Student: The target is the CRISPR-associated endonuclease Cas2: MSKFFNISSEERTHMADKTKSYVLIYDITETKIRTKVSKTLVGFGGIRIQKSSFEFQVRESKFMQIFIAIEEMINDDDSVIGYQIIEVNRYRQANLQFPEAMDSIMVI

The starting nanobody, numbered sequentially along its chain, is: EVQLVESGGGLVQPGGSLRLSCAASGYTFRIRSMGWYRQAPGKGREFVAAIGRSGLTAYADSVKGRFTISRDNSKNTVYLQMNSLRAEDTAVYYCAAYDVSSGVVAYWGQGTQVTVSS

Every structure and binding effect here is a prediction, not a measurement. What does S101P in the binder's CDR3 do?

Tutor: Computed binding goes down sharply. Ser101 only grazes the target's Lys36 and Met73, yet the mutant has no reliable pose. Proline may restrict the loop's backbone unfavorably.

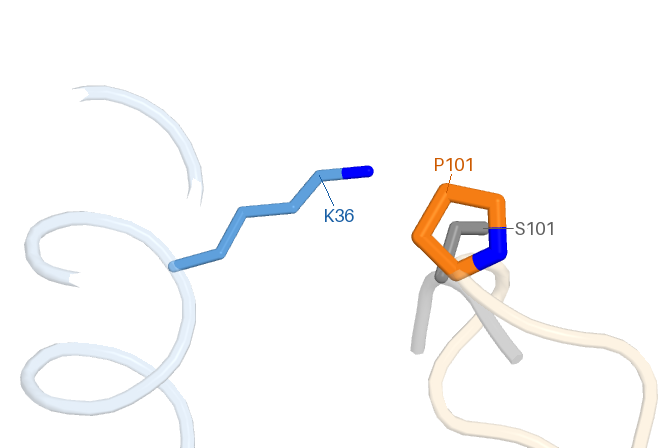
S101P near Lys36, with the old side chain gray, the new one orange and the target blue. Only one of the repeated predictions is pictured each time, with dashes for its possible hydrogen bonds; the description keeps to bonds found in a majority of the models.

Student: And S102T, next door?

Tutor: The prediction is essentially unchanged, so the starting design remains the incumbent. Serine and threonine both brush the target's Thr40 and Met73, and the extra methyl seems to add little.

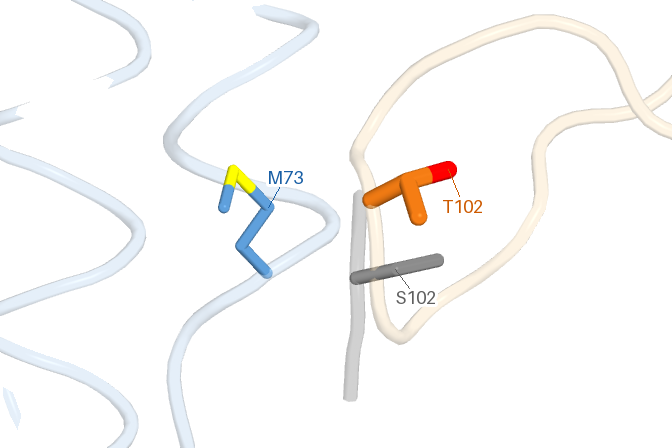
S102T beside target Met73.

Student: What about G52E in CDR2?

Tutor: The calculation strongly disfavors it. Gly52 lies lightly against target Ile68 and Glu71, and the mutant cannot be placed with confidence. Glutamate probably crowds that spot, and may also repel Glu71.

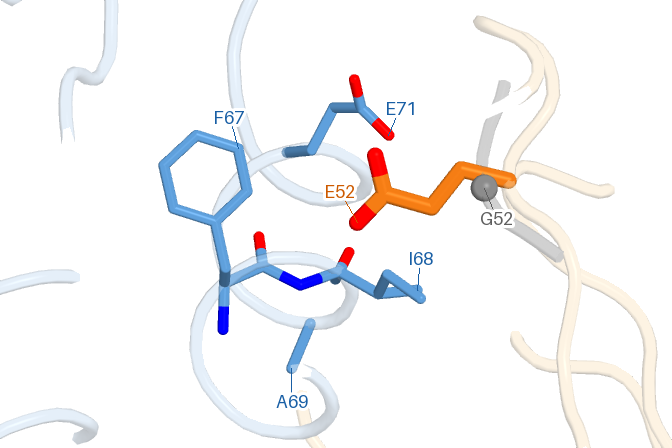
G52E with target Phe67, Ile68, Ala69 and Glu71.

Student: How does Y98W in CDR3 fare?

Tutor: It comes out behind in the prediction. Tyr98 rests against target Glu72, whereas tryptophan leaves the pose uncertain. The larger ring may fit less well.

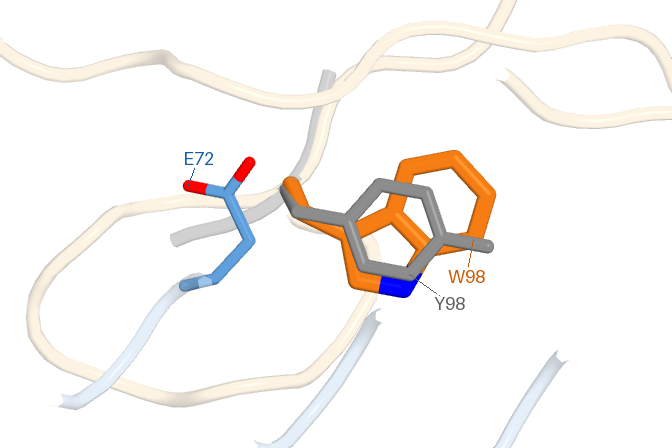
Y98W beside target Glu72.

Student: What happens with L56V/S101W/S102T, spanning CDR2 and CDR3?

Tutor: Computed binding goes up, making this the incumbent. Val56 keeps leucine's hydrophobic packing against target Met64 and Phe67. Trp101, like the serine it replaces, skims target Lys36 and Met73, while position 102 stays near Met73 and trades target Thr40 for Lys36. Elsewhere, binder Ser54 and Tyr59 gain backbone hydrogen bonds to target Glu71 and Ser61 respectively, and binder Tyr98 settles against target Ile68. The interface may seat better overall, but no single swap can take the credit.

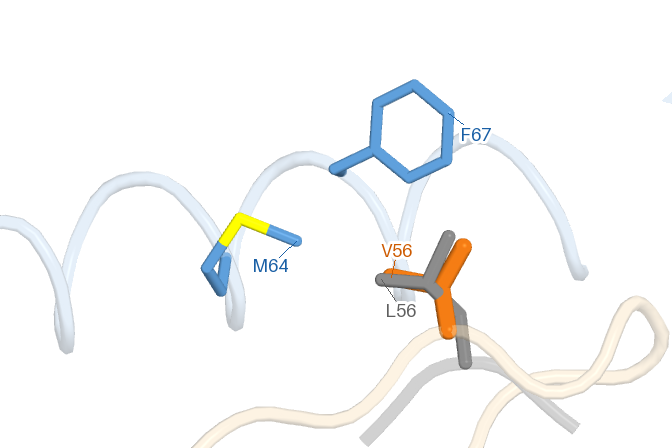
L56V with target Met64 and Phe67.

Student: From there, what does R32M in CDR1 do?

Tutor: The predicted effect is strongly negative. Arg32 forms a salt bridge with target Glu72, and no dependable pose emerges with methionine. A long but neutral side chain apparently cannot stand in for the charge.

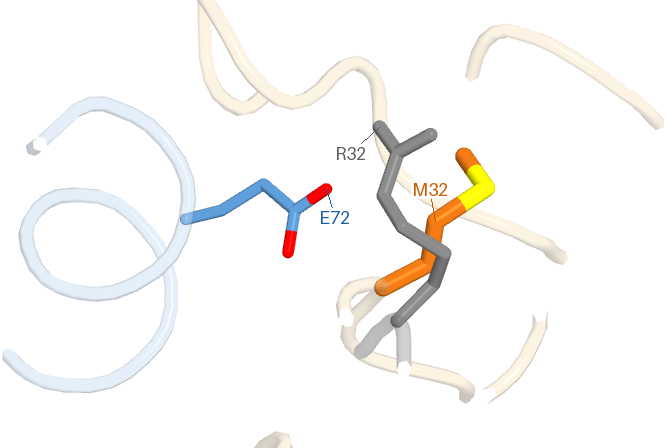
R32M beside target Glu72.

Student: And going back to serine with T102S?

Tutor: Computed binding holds about level, and the incumbent keeps Thr102. Either residue makes only glancing contact with target Lys36 and Met73, suggesting that threonine contributes little to the earlier gain.

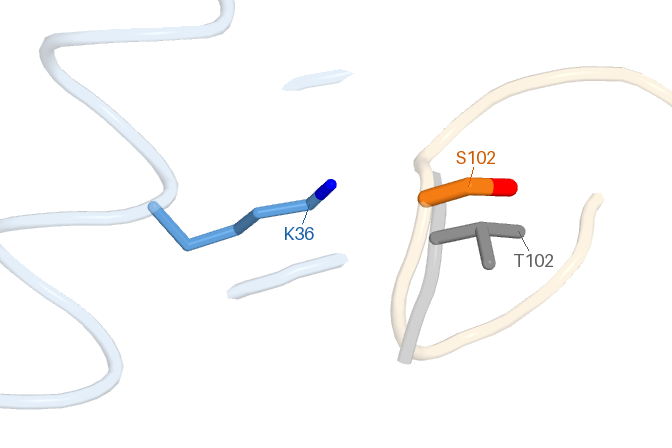
T102S near target Lys36.

Student: What about R30Y in CDR1?

Tutor: It comes out far behind in the prediction. Arg30 hydrogen-bonds to the backbone of target Glu72 and forms a salt bridge with target Asp76, while tyrosine merely brushes Glu72. The binder also loses Arg32's salt bridge, Tyr59's hydrogen bond and Tyr98's packing against target Ile68. Binder Arg53 gains contacts with target Glu71 and Asn75, but these apparently cannot make up for losing a positive charge at this acidic patch.

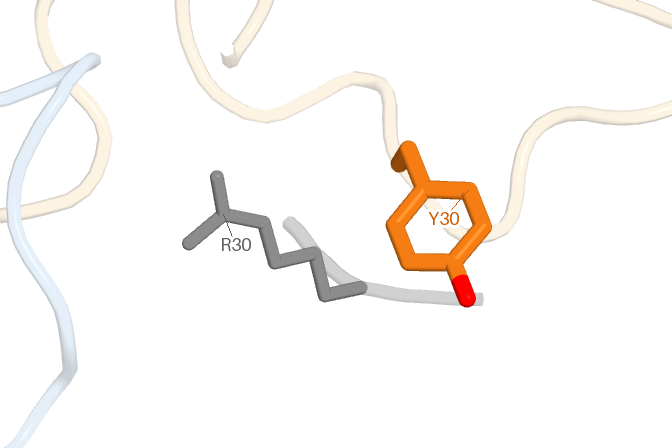
R30Y, with no target residue close enough to be drawn.

Student: How does D99S/T102S in CDR3 do?

Tutor: Computed binding goes down steeply. Asp99 hardly meets target Glu72, Thr102 grazes target Lys36 and Met73, and the mutant has no trustworthy placement. Since T102S alone is neutral, D99S is the likely cause, though its contacts don't explain why.

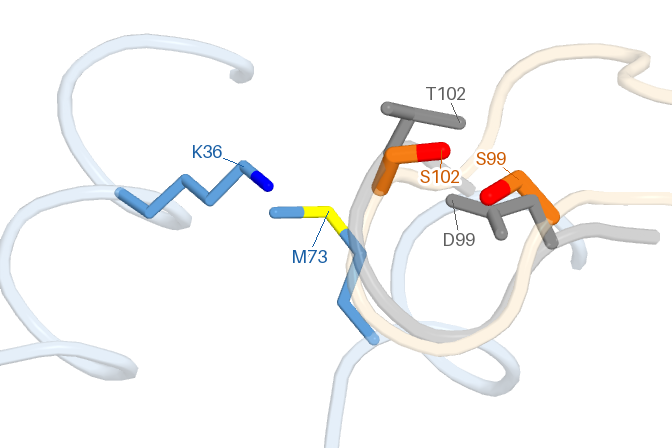
D99S/T102S with target Lys36 and Met73.

Student: And G103N, in the same loop?

Tutor: It is heavily disfavored by the calculation. Gly103 just reaches target Ala69 and Met73, and with asparagine the pose becomes uncertain. There may be no room for a side chain, or the loop may need glycine's flexibility.

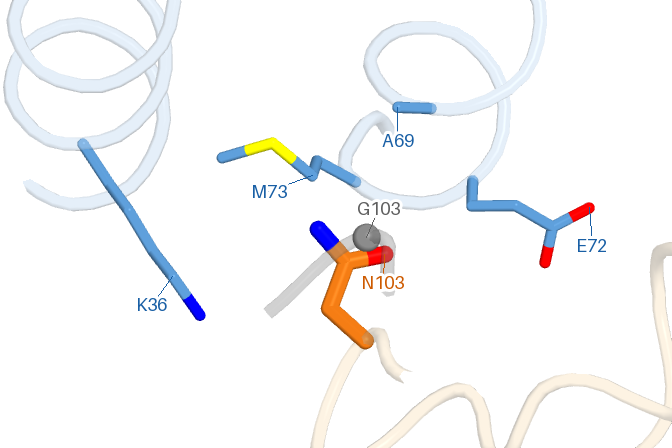
G103N with target Lys36, Ala69, Glu72 and Met73.

Student: What does V100S in CDR3 do?

Tutor: The predicted effect is positive, and this mutant becomes the incumbent. Valine only skims target Glu72 and Met73, whereas serine hydrogen-bonds to Glu72. A small hydroxyl plausibly suits that carboxylate better than a hydrophobic branch does. Meanwhile, binder Arg53 gains packing against target Glu71, and binder Tyr98 loses it against target Ile68.

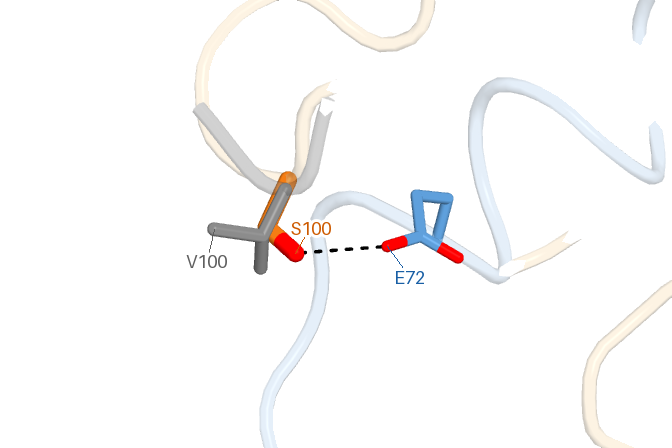
V100S beside target Glu72.

Student: What about S54F/A58I/G103T, across CDR2 and CDR3?

Tutor: The prediction puts it far behind, with no convincing pose. In the incumbent, Ser54 hydrogen-bonds to target Glu71 through both backbone and side chain, Ala58 nestles against target Met64 and Gln65, and Gly103 lies by target Ala69 and Met73. Every swap adds bulk and S54F removes a hydroxyl, but their effects can't be separated.

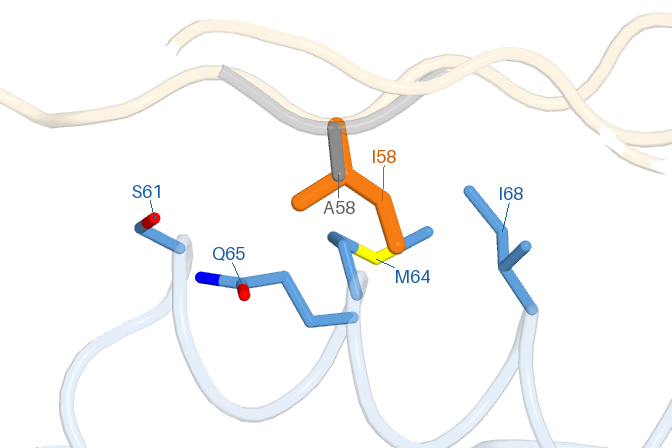
A58I with target Ser61, Met64, Gln65 and Ile68.

Student: And F29S/V104L, in CDR1 and CDR3?

Tutor: The calculation favors it, so it takes over as incumbent. Position 29 has no lasting target contact before or after. Val104 has none either, but the longer leucine reaches target Phe44, while binder Arg53 loses its packing against target Glu71. The new hydrophobic contact could explain the gain, although neither swap is tested alone.

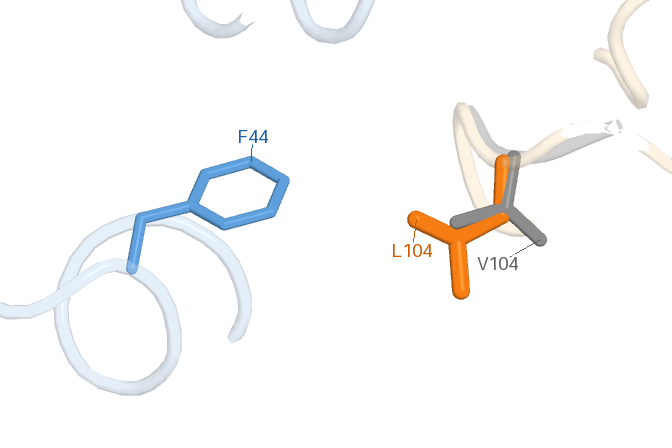
V104L beside target Phe44.

Student: How does G52R/Y98K/G103W fare?

Tutor: Computed binding goes far down, and the complex cannot be modelled reliably. Large side chains replace Gly52, near target Ile68 and Glu71, and Gly103, near target Ala69 and Met73. Lysine also removes the Tyr98 ring that leans on target Glu72. Crowding and lost packing could both contribute.

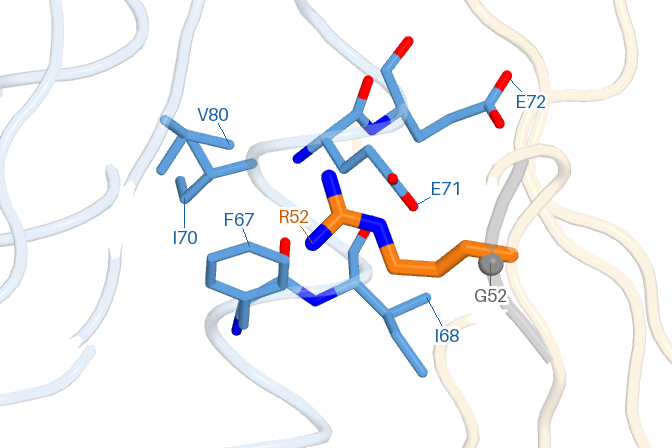
G52R among target residues including Phe67, Ile68, Glu71 and Glu72.

Student: What about S54K/V56K in CDR2?

Tutor: The predicted effect is severely negative. Ser54 hydrogen-bonds to target Glu71 and Val56 sits against target Phe67, but the lysines yield no credible pose. Despite the nearby acid, long charged chains may fit poorly where a small polar residue and a hydrophobic one sit.

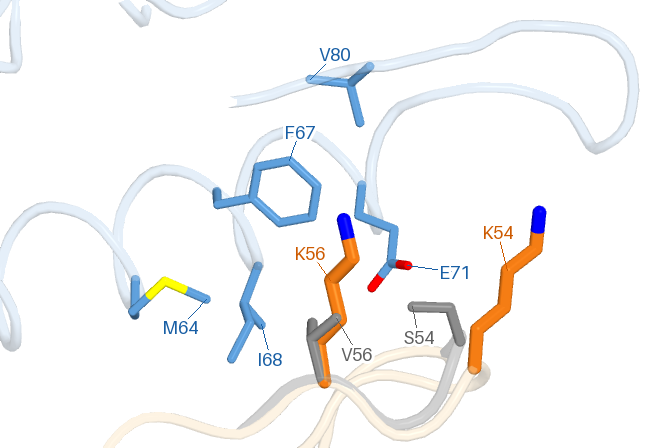
S54K/V56K with target Met64, Phe67, Ile68 and Glu71.

Student: And G52R by itself?

Tutor: It too comes out far behind in the prediction. Glycine's light contact with target Ile68 and Glu71 gives way to an unresolved pose. Since both glutamate and arginine fare badly here, size is a likelier problem than the sign of the charge.

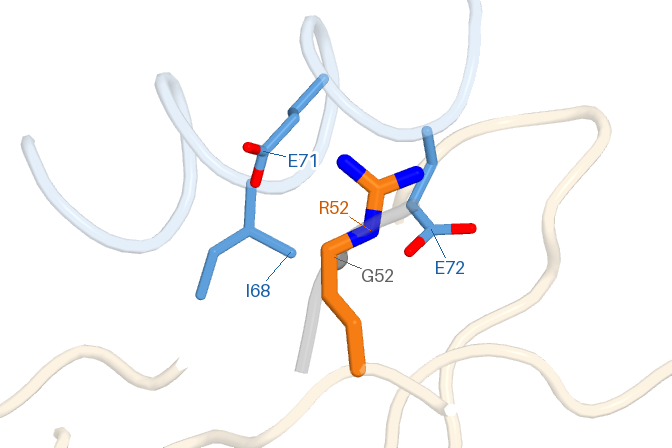
G52R with target Ile68, Glu71 and Glu72.

Student: What does T102F in CDR3 do?

Tutor: The calculation disfavors it by a wide margin. Thr102 brushes target Lys36, Thr40 and Met73, and phenylalanine leaves the binder without a clear placement. With serine and threonine interchangeable, the ring is probably too bulky.

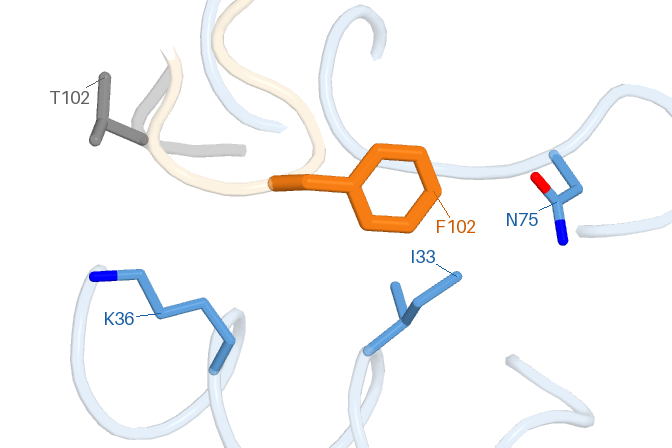
T102F with target Ile33, Lys36 and Asn75.

Student: How about S100N/G103L/L104R, all in CDR3?

Tutor: Computed binding goes down a long way, and no firm pose remains. The swaps replace Ser100, which hydrogen-bonds to target Glu72, enlarge Gly103 beside target Ala69 and Met73, and put a charge where Leu104 meets target Phe44. Any of them could be responsible.

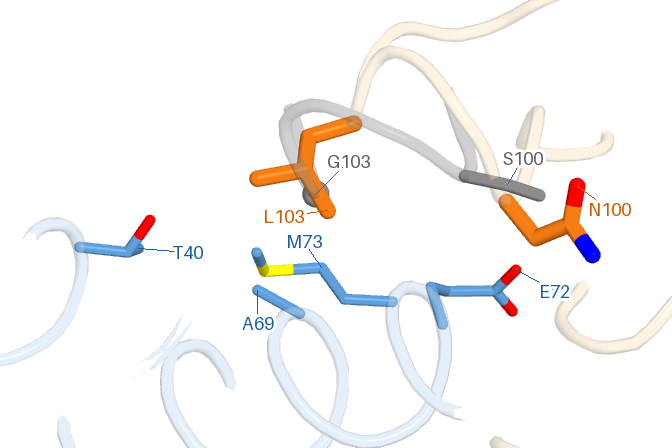
S100N/G103L with target Thr40, Ala69, Glu72 and Met73.

Student: And I31G in CDR1?

Tutor: The predicted effect is about neutral, so the incumbent stays. Neither residue holds a steady target contact. Binder Arg32 gains packing against target Glu72, while binder Arg30 loses its hydrogen bonds to the backbone of target Glu72 and Ile74, changes that may offset each other.

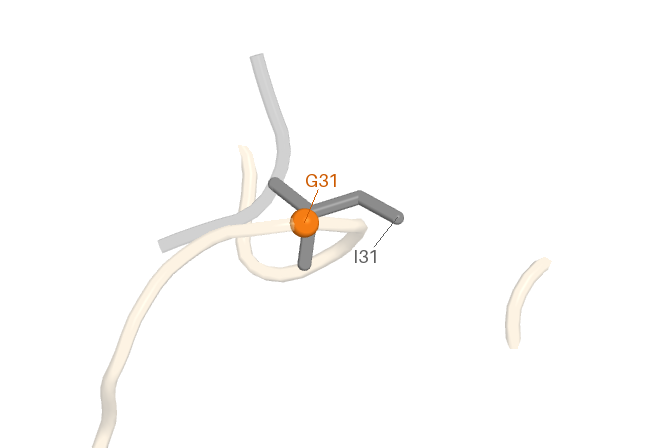
I31G, with no target residue near enough to be shown.

Student: Which design is best overall?

Tutor: The one carrying F29S/L56V/V100S/S101W/S102T/V104L, which comes out far ahead of the start in the prediction and has a confidently modelled interface.

Its sequence is: EVQLVESGGGLVQPGGSLRLSCAASGYTSRIRSMGWYRQAPGKGREFVAAIGRSGVTAYADSVKGRFTISRDNSKNTVYLQMNSLRAEDTAVYYCAAYDSWTGLVAYWGQGTQVTVSS

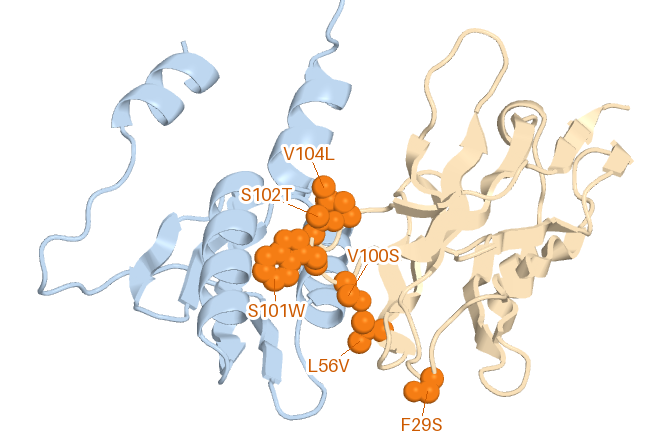
The final complex, with the target pale blue, the binder pale orange and side chains that differ from the start as orange spheres.

Student: So what does this target want from a binder?

Tutor: The predictions favor positive charges and hydrogen-bond donors around the target's acidic Glu71, Glu72 and Asp76. The binder supplies them with arginines at 30, 32 and 53 and small serines at 33, 54 and 100, while its Tyr98 lies against Glu72. In the framework, binder Asp61 and Lys64 pair with the opposite charges of target Arg59 and Glu60, and nearby the backbone of binder Tyr59 bonds to target Ser61.

Alongside these, the calculation favors nonpolar packing: binder Val56 on target Phe67, Ala58 on Met64 and Gln65, Phe47 on Gln65, Trp101 on Lys36, and Leu104 on Phe44.

The predictions argue for keeping binder Gly52, Gly103 and probably Asp99, and for a small residue at 102. They disfavor the neutral replacements tried for Arg30 and Arg32, proline at 101 and tryptophan at 98. Bulk at 54 or 58 and positive charge at 56 or 104 also look risky, though that evidence comes only from combined swaps.